The target is the UPF0235 protein GTO27_12495 from a Bathyarchaeota archaeon, and the binder is a nanobody. The site sets a mixed chemical problem. One target helix offers positive charge (R85, R86), a greasy patch (L89) and a polar neighbour (Q90), then runs into a tail of small polar residues (S93, S94). F27 and D28 lie alongside. A binder must cover the grease without stranding the polar groups. How does each mutation change that balance?

Structures and outcomes here are all computed: each binding effect is read from a modelled complex, not measured. Residues are numbered sequentially along each chain.

Target sequence: MEIKQANRDVILKVYVKPRSRNFNLIFDGSDITISCREKPVKGKVNRELIRELSRLFHKEVELLSGSTSRKKTILIKHIEEHEVRRILLQSASSR

Starting binder, the first running best: QVQLVESGGGLVQAGGSLRLSCAASGLTSNINLMGWFRQAPGKEREFVAAINNRGIAVYADSVKGRFTISRDNSKNTQYLQMNSLKPEDTAVYYCAAELRIGYSSGSSFDYWGQGTQVTVSS

Modelled complex:
Amino acid sequence: MEIKQANRDVILKVYVKPRSRNFNLIFDGSDITISCREKPVKGKVNRELIRELSRLFHKEVELLSGSTSRKKTILIKHIEEHEVRRILLQSASSR
Amino acid sequence: QVQLVESGGGLVQAGGSLRLSCAASGLTSNINLMGWFRQAPGKEREFVAAINNRGIAVYADSVKGRFTISRDNSKNTQYLQMNSLKPEDTAVYYCAAELRIGYSSGSSFDYWGQGTQVTVSS
């Protein structure tokens, strides 16, 4: 998966699994897989994804592409690439 | 109340290798992330690599495939193996650490070392 700086924002490519028991982000250092609880209908997964990622990064998040695809491109506003990497590592850390 | 001490820097020919170490002391039980940044003369400090307490690592594109970060949680020490060194890797390398507590700013690493010089000659 690719993490790119775009001006003052970061573009993040993720793979989404709907119909999961819990919202969960799995990061292995390269790829980001996000389990969403919602069904993949009527934008419900996309709304869950945006809400939960905004909470994780404490930034505005937008869906750039992949509204009907499991491979989604996300924009995180006003953040540096290394900060996104840091937060992803935190989310993948042991409690 | 964490102290970080880097070692292993030095002068090396292009194509060579160095291994940096960073030992943490003090209130180390809550260290979550450890990482490396570098700063060349006249340039801004830049991210090199970071590793979490499960051993998952991320790298800057400029070092990916050449550098490997690792950590030994029992010794509160992280390592940066630097292979295929280039003159462009010449910089002061800084160790950094972040605690796992929820009161961290979340905007940057909490603790920093004094740095160790790496010089790569052509």
């Amino acid at each position: 998966m690719e993490i790119k700086q775009a001006n003052r924002d970061v573009i993040l490519k993720v793979y989404v699994k709907p119909r999961s028991r819990n919202f969960n982000l799995i990061f292995d250092g390269s790829d980001i897989t996000i389990s969403c609880r919602e069904k993949p209908v009527k934008g419900k997964v996309n709304r869950e994804l945006i809400r939960e990622l905004s909470r994780l990064f404490h930034k505005e998040v937008e869906l750039l592409s992949g509204s009907t695809s499991r491979k989604k491109t996300i924009l995180i506003k006003h953040i540096e690439e290394h900060e996104v990497r840091r937060i992803l590592l935190q989310s993948a850390s042991s409690r | 109340q964490v102290q970080l001490v880097e070692s292993g820097g030095g002068l090396v020919q292009a194509g060579g290798s160095l291994r940096l170490s960073c030992a943490a002391s003090g209130l180390t039980s809550n260290i979550n992330l450890m990482g490396w940044f570098r700063q060349a003369p006249g340039k801004e400090r830049e991210f090199v690599a970071a590793i979490n307490n499960r051993g998952i690592a991320v790298y800057a594109d400029s070092v990916k495939g050449r550098f490997t970060i690792s950590r030994d949680n029992s010794k509160n020490t992280q390592y940066l193996q630097m292979n295929s060194l280039k003159p462009e890797d010449t910089a002061v390398y800084y160790c950094a650490a972040e605690l796992r507590i929820g009161y961290s700013s979340g905007s940057s690493f909490d603790y920093w070392g004094q740095g160790t010089q790496v010089t790569v000659s052509s």

Trial 1: N53T and G106P

Problem: Is it true that the binder carrying N53T (CDR2) and G106P (CDR3) binds the target more poorly than the running best?

Solution: Yes, far more poorly, by prediction, so the running best stands. Binder N53 packs against the target's S93 and S94 and its side chain hydrogen-bonds to the S94 backbone; T53 only grazes S93. G106 gives up a backbone hydrogen bond to R86, while P106 packs against H58. Threonine lacks asparagine's amide, which may be part of the loss.

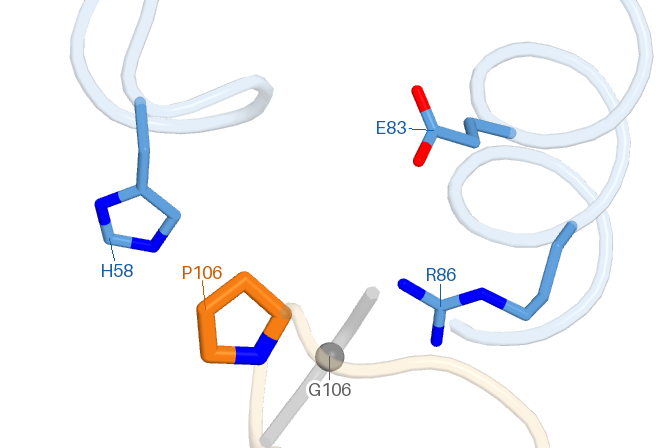
G106P in the binder, with the old side chain gray, the new one orange and target residues H58, E83 and R86 blue. Each close-up shows one of several predicted models, with close polar atoms joined by dashes; only those that persist from model to model count as bonds in the text.

Trial 2: E98L and S108G

Problem: Do E98L and S108G, both in CDR3, give the target a stronger partner than the running best?

Solution: Yes, a stronger partner is predicted, and both mutations carry forward. Binder E98 holds a salt bridge to the target's R86 and a hydrogen bond to Q90; L98 gives up both and packs on Q90. S108 lightly touches E83 and R86, and G108 keeps only the light touch on R86. Perhaps a greasy side chain suits position 98 better than a charged one, though the two changes are not separated.

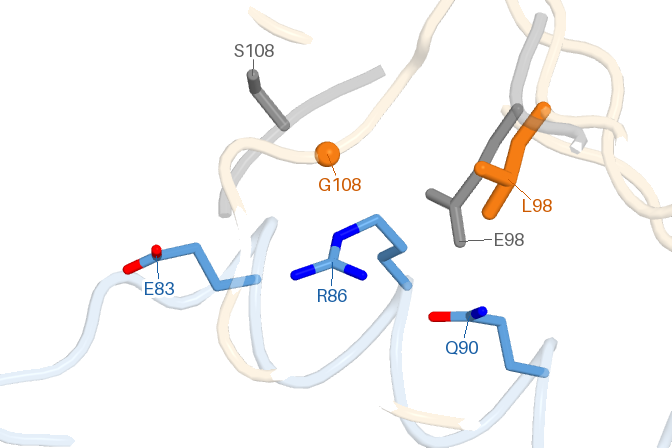
E98L and S108G in the binder, near target residues E83, R86 and Q90.

Trial 3: N32V, I51L and S105G

Problem: Should we expect N32V (CDR1), I51L (CDR2) and S105G (CDR3) to leave binding intact, or change it?

Solution: Change it, much for the worse, in the model; the running best stays. N32's hydrogen bond to the target's S93 disappears, as expected, since valine's side chain cannot form one. I51 loses a faint touch on L89, and S105 its packing on H58. The whole pose also shifts, costing L33 its packing on Q90, and N52 and N53 theirs on S93.

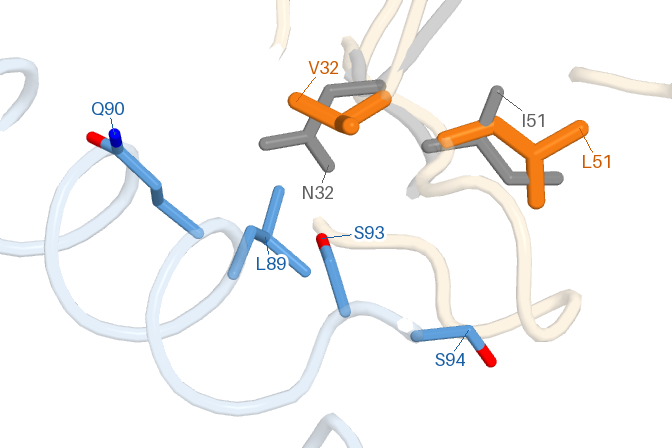
N32V and I51L in the binder, near target residues L89, Q90, S93 and S94.

Trial 4: I56L and V58F

Problem: Is the variant with I56L and V58F, both in CDR2, expected to keep, gain or lose binding?

Solution: It is expected to lose binding, by a wide margin, and is set aside. In the running best, I56 packs on the target's F27, D28 and L89, and V58 on F27, R85 and L89. The variant's modelled pose is too uncertain to show what replaces them. Phenylalanine is much larger than valine, so crowding at 58 is a plausible cause.

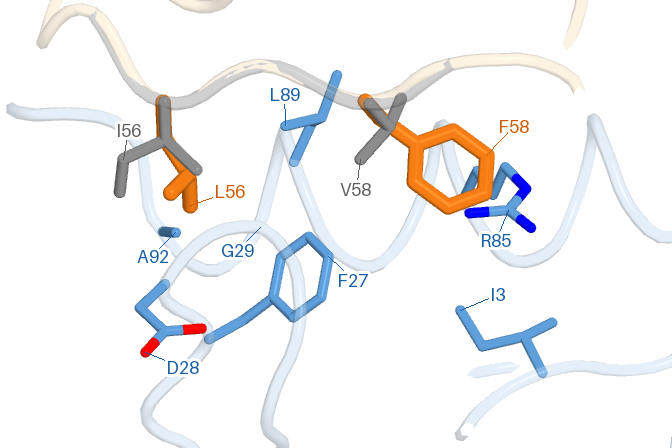
V58F and I56L, laid onto the earlier design's pose, near target residues F27, D28, R85 and L89.

Trial 5: R100F and G108L

Problem: Does the variant with R100F and G108L, both in CDR3, bind the target better or worse than the running best?

Solution: Worse; predicted binding drops sharply, and neither mutation is kept. The old contacts are slight: R100 brushes the target's Q90, and G108 brushes R86. They don't explain so large a fall, and the new pose is unreliable. The bulk that leucine adds where glycine had no side chain may be to blame.

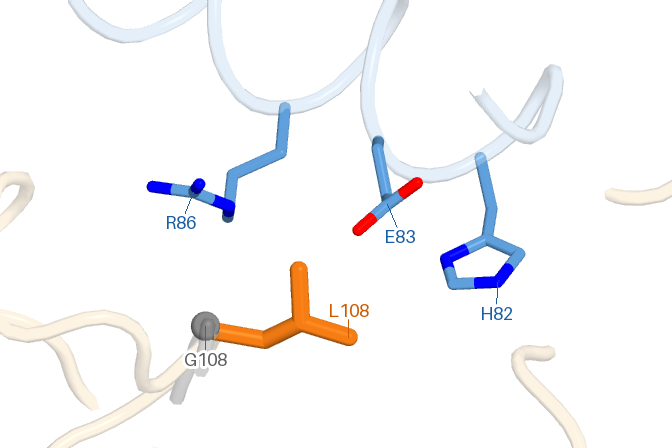
G108L in the binder, near target residues H82, E83 and R86.

Trial 6: L98K and S105M

Problem: Is the target bound less tightly after L98K and S105M, both in CDR3?

Solution: Yes, far less tightly, according to the prediction; the running best holds. L98 packs on the target's Q90 and S105 on H58, and no trustworthy arrangement emerges for their replacements. Lysine brings positive charge close to the target's R86, also positive, which may repel it.

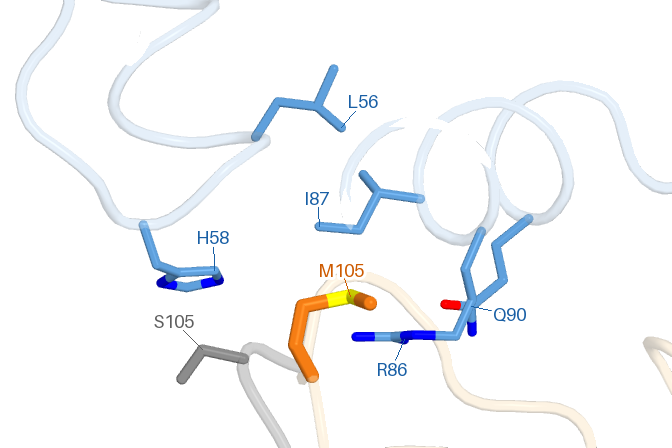
S105M, laid onto the earlier design's pose, near target residues L56, H58, R86, I87 and Q90.

Trial 7: N53Q and S104L

Problem: Does swapping in N53Q (CDR2) and S104L (CDR3) make the binder a poorer partner than the running best?

Solution: Yes, a much poorer one is predicted, so nothing changes. N53 packs on the target's S93 and S94 and hydrogen-bonds to the S94 backbone, while S104 only skims R86. The variant's placement is unclear. Glutamine keeps the amide but is longer, so it may not fit the same spot.

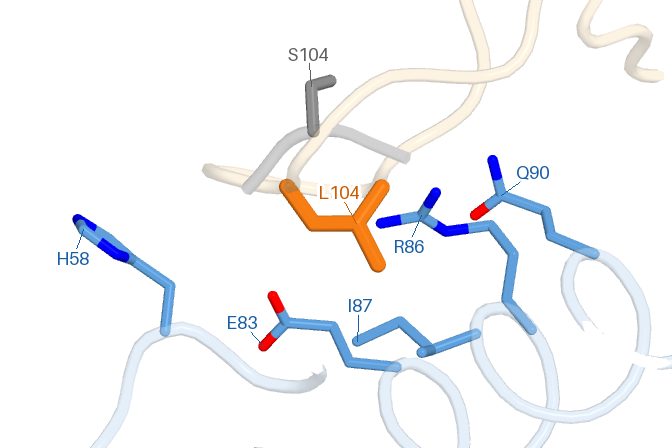
S104L in the binder, near target residues H58, E83, R86, I87 and Q90.

Trial 8: G102H, Y103M and G108R

Problem: Could G102H, Y103M and G108R, all in CDR3, yield a stronger partner than the running best?

Solution: No, a far weaker one, the model suggests, and all three are dropped. G102 makes a backbone hydrogen bond to the target's Q90, Y103 packs on L56, I87 and S91, and G108 lightly meets R86. None of this can be traced in the variant's ill-defined pose. R108 would put like charge near R86, one possible problem among three changes.

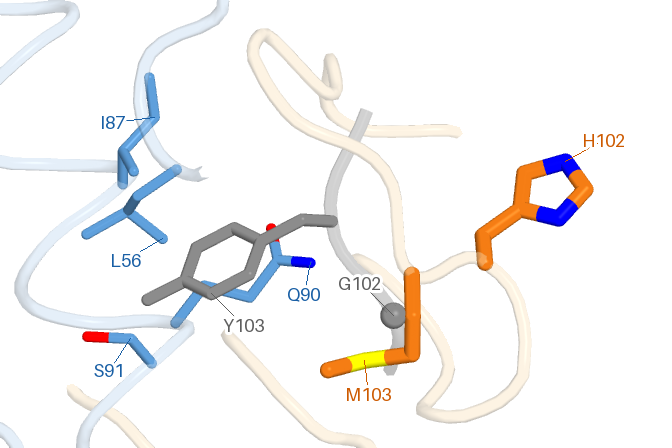
Y103M and G102H in the binder, near target residues L56, I87, Q90 and S91.

Trial 9: N52F, A57N and G106E

Problem: Do N52F and A57N (CDR2) with G106E (CDR3) leave binding intact, or change it?

Solution: They change it, strongly for the worse, by prediction; the running best remains. N52's side chain hydrogen-bonds to the target backbone at L89 and A92 and packs on L89 and S93. A57 touches G29 and L89 lightly, and G106 makes a backbone hydrogen bond to R86. The new pose can't be trusted, but phenylalanine's side chain cannot make N52's hydrogen bonds, a likely cost.

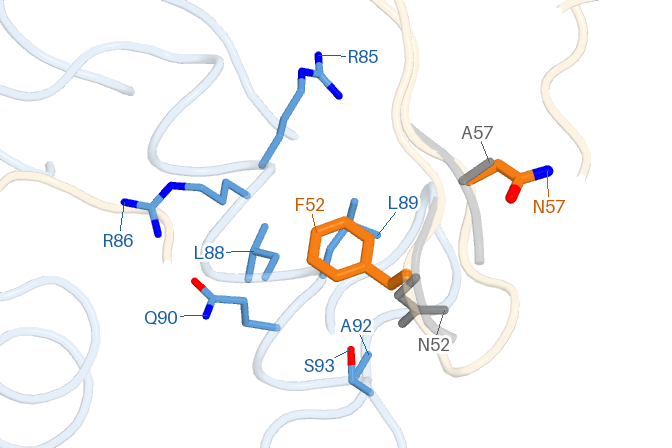
N52F and A57N, laid onto the earlier design's pose, near target residues L89, Q90, A92 and S93.

Trial 10: V58T, R100N and G106L

Problem: With V58T (CDR2), R100N and G106L (both CDR3), is binding likely to be kept, gained or lost?

Solution: Gained, and by a large step, in the prediction; all three mutations carry forward. T58 keeps V58's packing on the target's F27, R85 and L89, adds G29, and hydrogen-bonds to R85 and the G29 backbone. N100 swaps a faint touch on Q90 for faint ones on S94 and R95. L106 loses G106's backbone hydrogen bond to R86 and only grazes H58 and R86. Elsewhere, F47 now packs on R85 and Y59 makes a backbone hydrogen bond to it, while N52 stops packing on S93. Threonine is about valine's size but has a hydroxyl, which probably helps; the three are never tested apart.

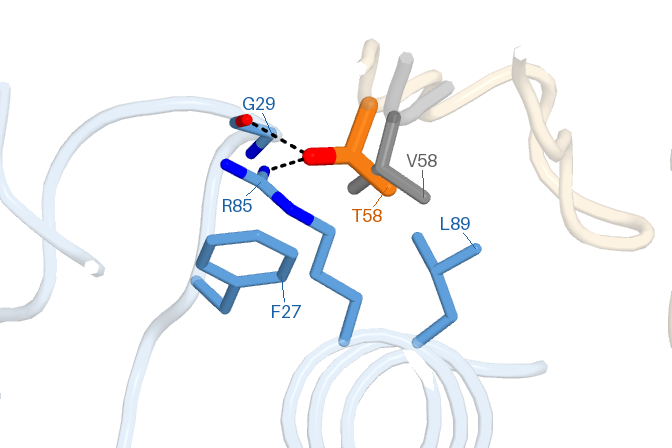
V58T in the binder, near target residues F27, G29, R85 and L89.

Trial 11: I51F and I56Y

Problem: Is the version with I51F and I56Y, both in CDR2, better or worse than the running best?

Solution: Worse, and by a lot, as modelled; the running best is unchanged. I56 packs on the target's D28 and L89, and I51 just reaches L89. The variant settles into no dependable pose. Both new side chains are larger aromatic ones, so there may be too little room.

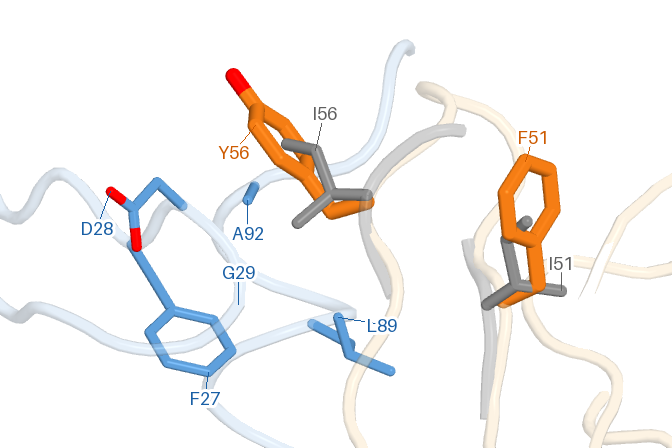
I56Y and I51F, laid onto the earlier design's pose, near target residues F27, D28, G29, L89 and A92.

Trial 12: I56G and S104G

Problem: Does the binder's grip on the target loosen after I56G (CDR2) and S104G (CDR3)?

Solution: Yes, it is predicted to loosen greatly, and both are discarded. I56 packs on the target's D28 and L89; S104 makes slight contact with Q90. No firm replacement contacts can be read. Glycine has no side chain to cover L89, a reasonable explanation for at least some of the loss.

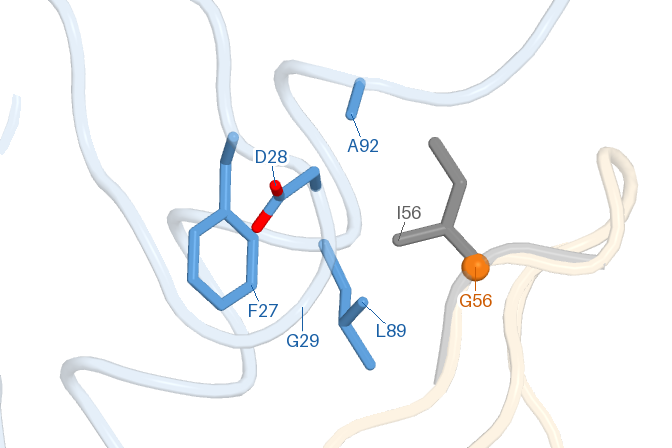
I56G, laid onto the earlier design's pose, near target residues F27, D28, G29, L89 and A92.

Trial 13: L33D, R54Y and L106Y

Problem: Is it fair to say that L33D (CDR1), R54Y (CDR2) and L106Y (CDR3) make binding poorer?

Solution: Yes, much poorer, on the computed evidence; the running best stands. L33 packs on the target's R86, L89 and Q90. R54 hydrogen-bonds to the A92 backbone and packs on S93 and S94, while L106 has only faint contacts with H58 and R86. The variant's pose is unresolved. Charged aspartate is a poor substitute for leucine against greasy L89, which may contribute.

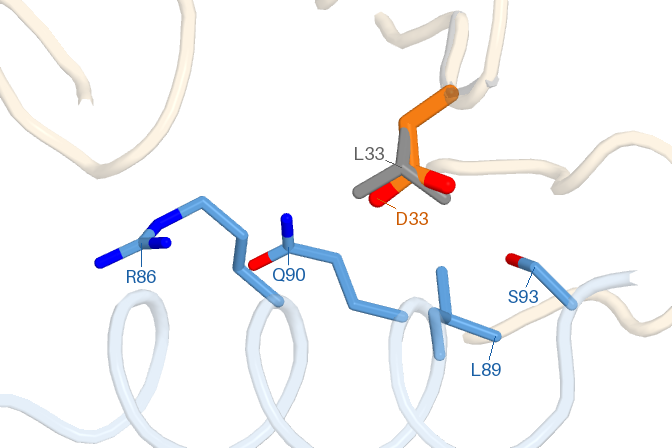
L33D, laid onto the earlier design's pose, near target residues R86, L89, Q90 and S93.

Trial 14: N32D and G108V

Problem: Do N32D (CDR1) and G108V (CDR3) improve on the running best as a partner for the target?

Solution: No, a weaker partner is predicted, though the drop is not among the largest. Neither is kept. D32 retains the hydrogen bond to the target's S93, and V108 still lightly touches R86, as G108 does. The contacts therefore don't explain the loss.

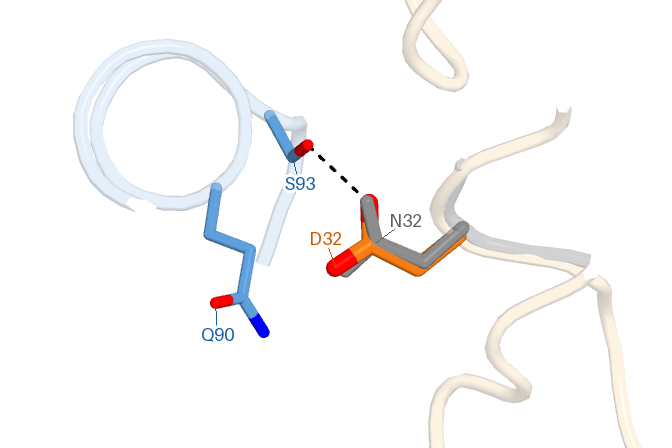
N32D in the binder, near target residues Q90 and S93.

Trial 15: I56W, N100A and G108Q

Problem: What should we expect of I56W (CDR2), N100A and G108Q (both CDR3): binding intact, or changed?

Solution: Changed, far for the worse, in the prediction, so the running best stays. Yet W56 packs on more of the target than I56 does: F27, D28, G29, L89 and A92. A100 trades light touches on S94 and R95 for one on Q90, and Q108 loses R86. The pose shifts: F47 and A50 gain packing on R86 and G102 a backbone hydrogen bond to Q90, but L33 loses R86, L89 and Q90. Tryptophan's size may force that shift.

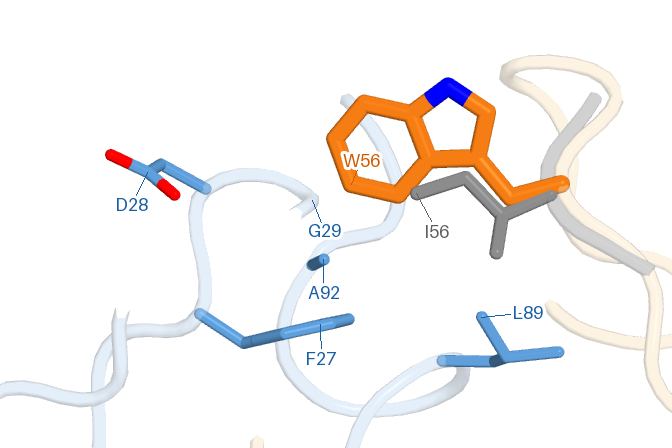
I56W, with the old binder laid onto the new pose, near target residues F27, D28, G29, L89 and A92.

Trial 16: N52K and L98S

Problem: Is binding likely to be kept, gained or lost with N52K (CDR2) and L98S (CDR3)?

Solution: Lost, and heavily, the model predicts; both are rejected. N52 hydrogen-bonds to the target backbone at L89 and A92 and packs on L89, while L98 packs on Q90. What follows them is uncertain. Serine is smaller and more polar than leucine, so it probably can't replace that packing.

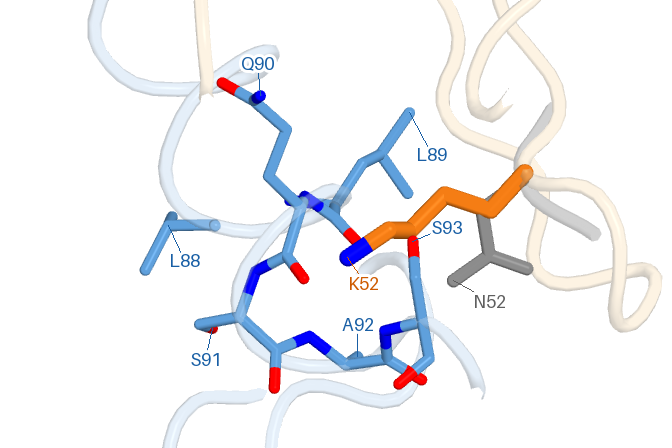
N52K, laid onto the earlier design's pose, near target residues L89, Q90, A92 and S93.

Trial 17: N32D, N53L and L98V

Problem: Is the combination of N32D (CDR1), N53L (CDR2) and L98V (CDR3) better or worse than the running best?

Solution: Worse; predicted binding falls, though not drastically, and the running best holds. D32 keeps its hydrogen bond to the target's S93. L53 merely grazes S93, and V98 has just slight contact with R86 and Q90. N52 also loses its hydrogen bond to the A92 backbone. Leucine's side chain can't make N53's hydrogen bond to the S94 backbone, which may account for some of the decline.

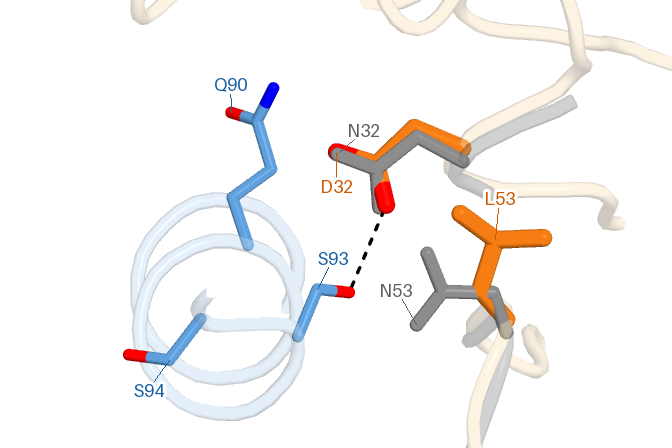
N53L and N32D in the binder, near target residues Q90, S93 and S94.

Trial 18: T58D and F109Y

Problem: Is the target held less tightly once T58D (CDR2) and F109Y (CDR3) are in place?

Solution: Yes, far less tightly, by prediction, and neither is adopted. D58 forms a salt bridge with the target's R85 and still packs on R85 and L89, but loses F27, G29 and the G29 hydrogen bond. Y109 packs on R86 as F109 does. N52 regains packing on S93; F47 loses packing on R85, Y59 its backbone hydrogen bond to R85, and R54 its hydrogen bond to the A92 backbone. A charged group beside greasy F27 and L89 may cost more than the salt bridge returns.

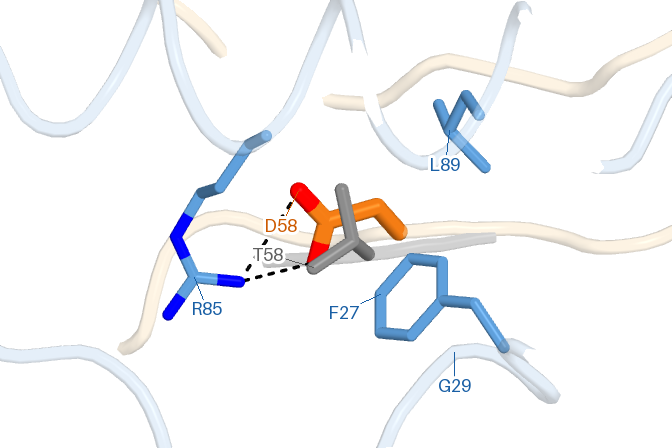
T58D in the binder, near target residues F27, G29, R85 and L89.

Trial 19: N53W, R54N and T58L

Problem: Do N53W, R54N and T58L, all in CDR2, leave the binder weaker than the running best?

Solution: Yes, much weaker, the prediction says, so the running best is unchanged. N53 and R54 both pack on the target's S93 and S94 and hydrogen-bond to its backbone, at S94 and A92 respectively. T58 packs on F27, G29, R85 and L89, with hydrogen bonds to R85 and the G29 backbone. The new pose is too doubtful to read. Leucine has no hydroxyl to keep T58's hydrogen bonds, one probable loss.

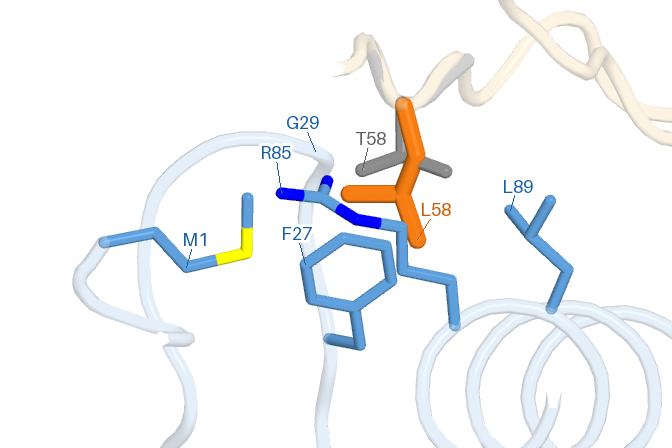
T58L in the binder, near target residues M1, F27, G29, R85 and L89.

The overall best

The best design is the start plus E98L, S108G, V58T, R100N and G106L. It is predicted to bind far better than the start.

Final binder: QVQLVESGGGLVQAGGSLRLSCAASGLTSNINLMGWFRQAPGKEREFVAAINNRGIATYADSVKGRFTISRDNSKNTQYLQMNSLKPEDTAVYYCAALLNIGYSSLSGFDYWGQGTQVTVSS

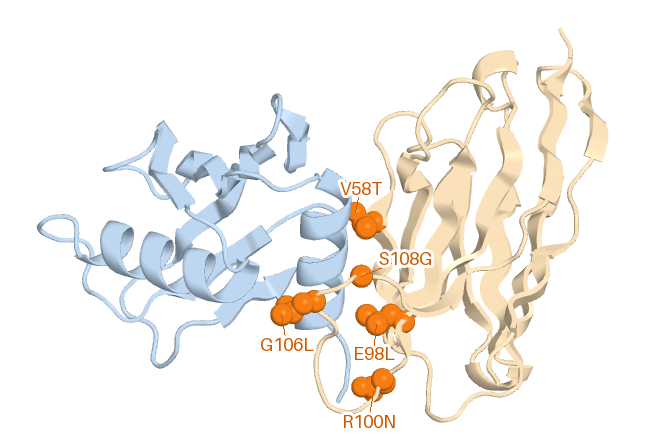
The whole final complex, target pale blue and binder pale orange, with the side chains that differ from the start shown as orange spheres.

What this target wants from a binder

Every trial combines mutations, so these lessons are what the predictions favor, not proven effects of single residues.

Position 58 faces F27, G29, R85 and L89. The predictions favor threonine, small and able to hydrogen-bond; variants with phenylalanine, leucine or aspartate there all fare far worse. At 56, isoleucine covers D28 and L89, and every variant with leucine, tyrosine, glycine or tryptophan falls far behind. Extra contact is no guarantee, as I56W shows.

N52, N53 and R54 reach the target's backbone around L89, A92 and S94. Keep these polar side chains: none of the replacements tried belongs to an improved design. N32 also looks worth keeping, since variants with aspartate do worse even with the S93 hydrogen bond intact.

L33 supplies greasy cover over L89, and its one replacement, aspartate, comes with a large loss. At 98, leucine is favored over the original glutamate, while lysine, serine and valine all appear in weaker variants. Glycine at 108 is the safest choice, because leucine, arginine, valine and glutamine each accompany a loss. Leucine at 106 and asparagine at 100 belong to the best design, but their contacts are slight and their own shares unknown.

In short, the predictions favor compact greasy cover over L89, polar side chains along the tail, and caution with bulk or new charge in the middle.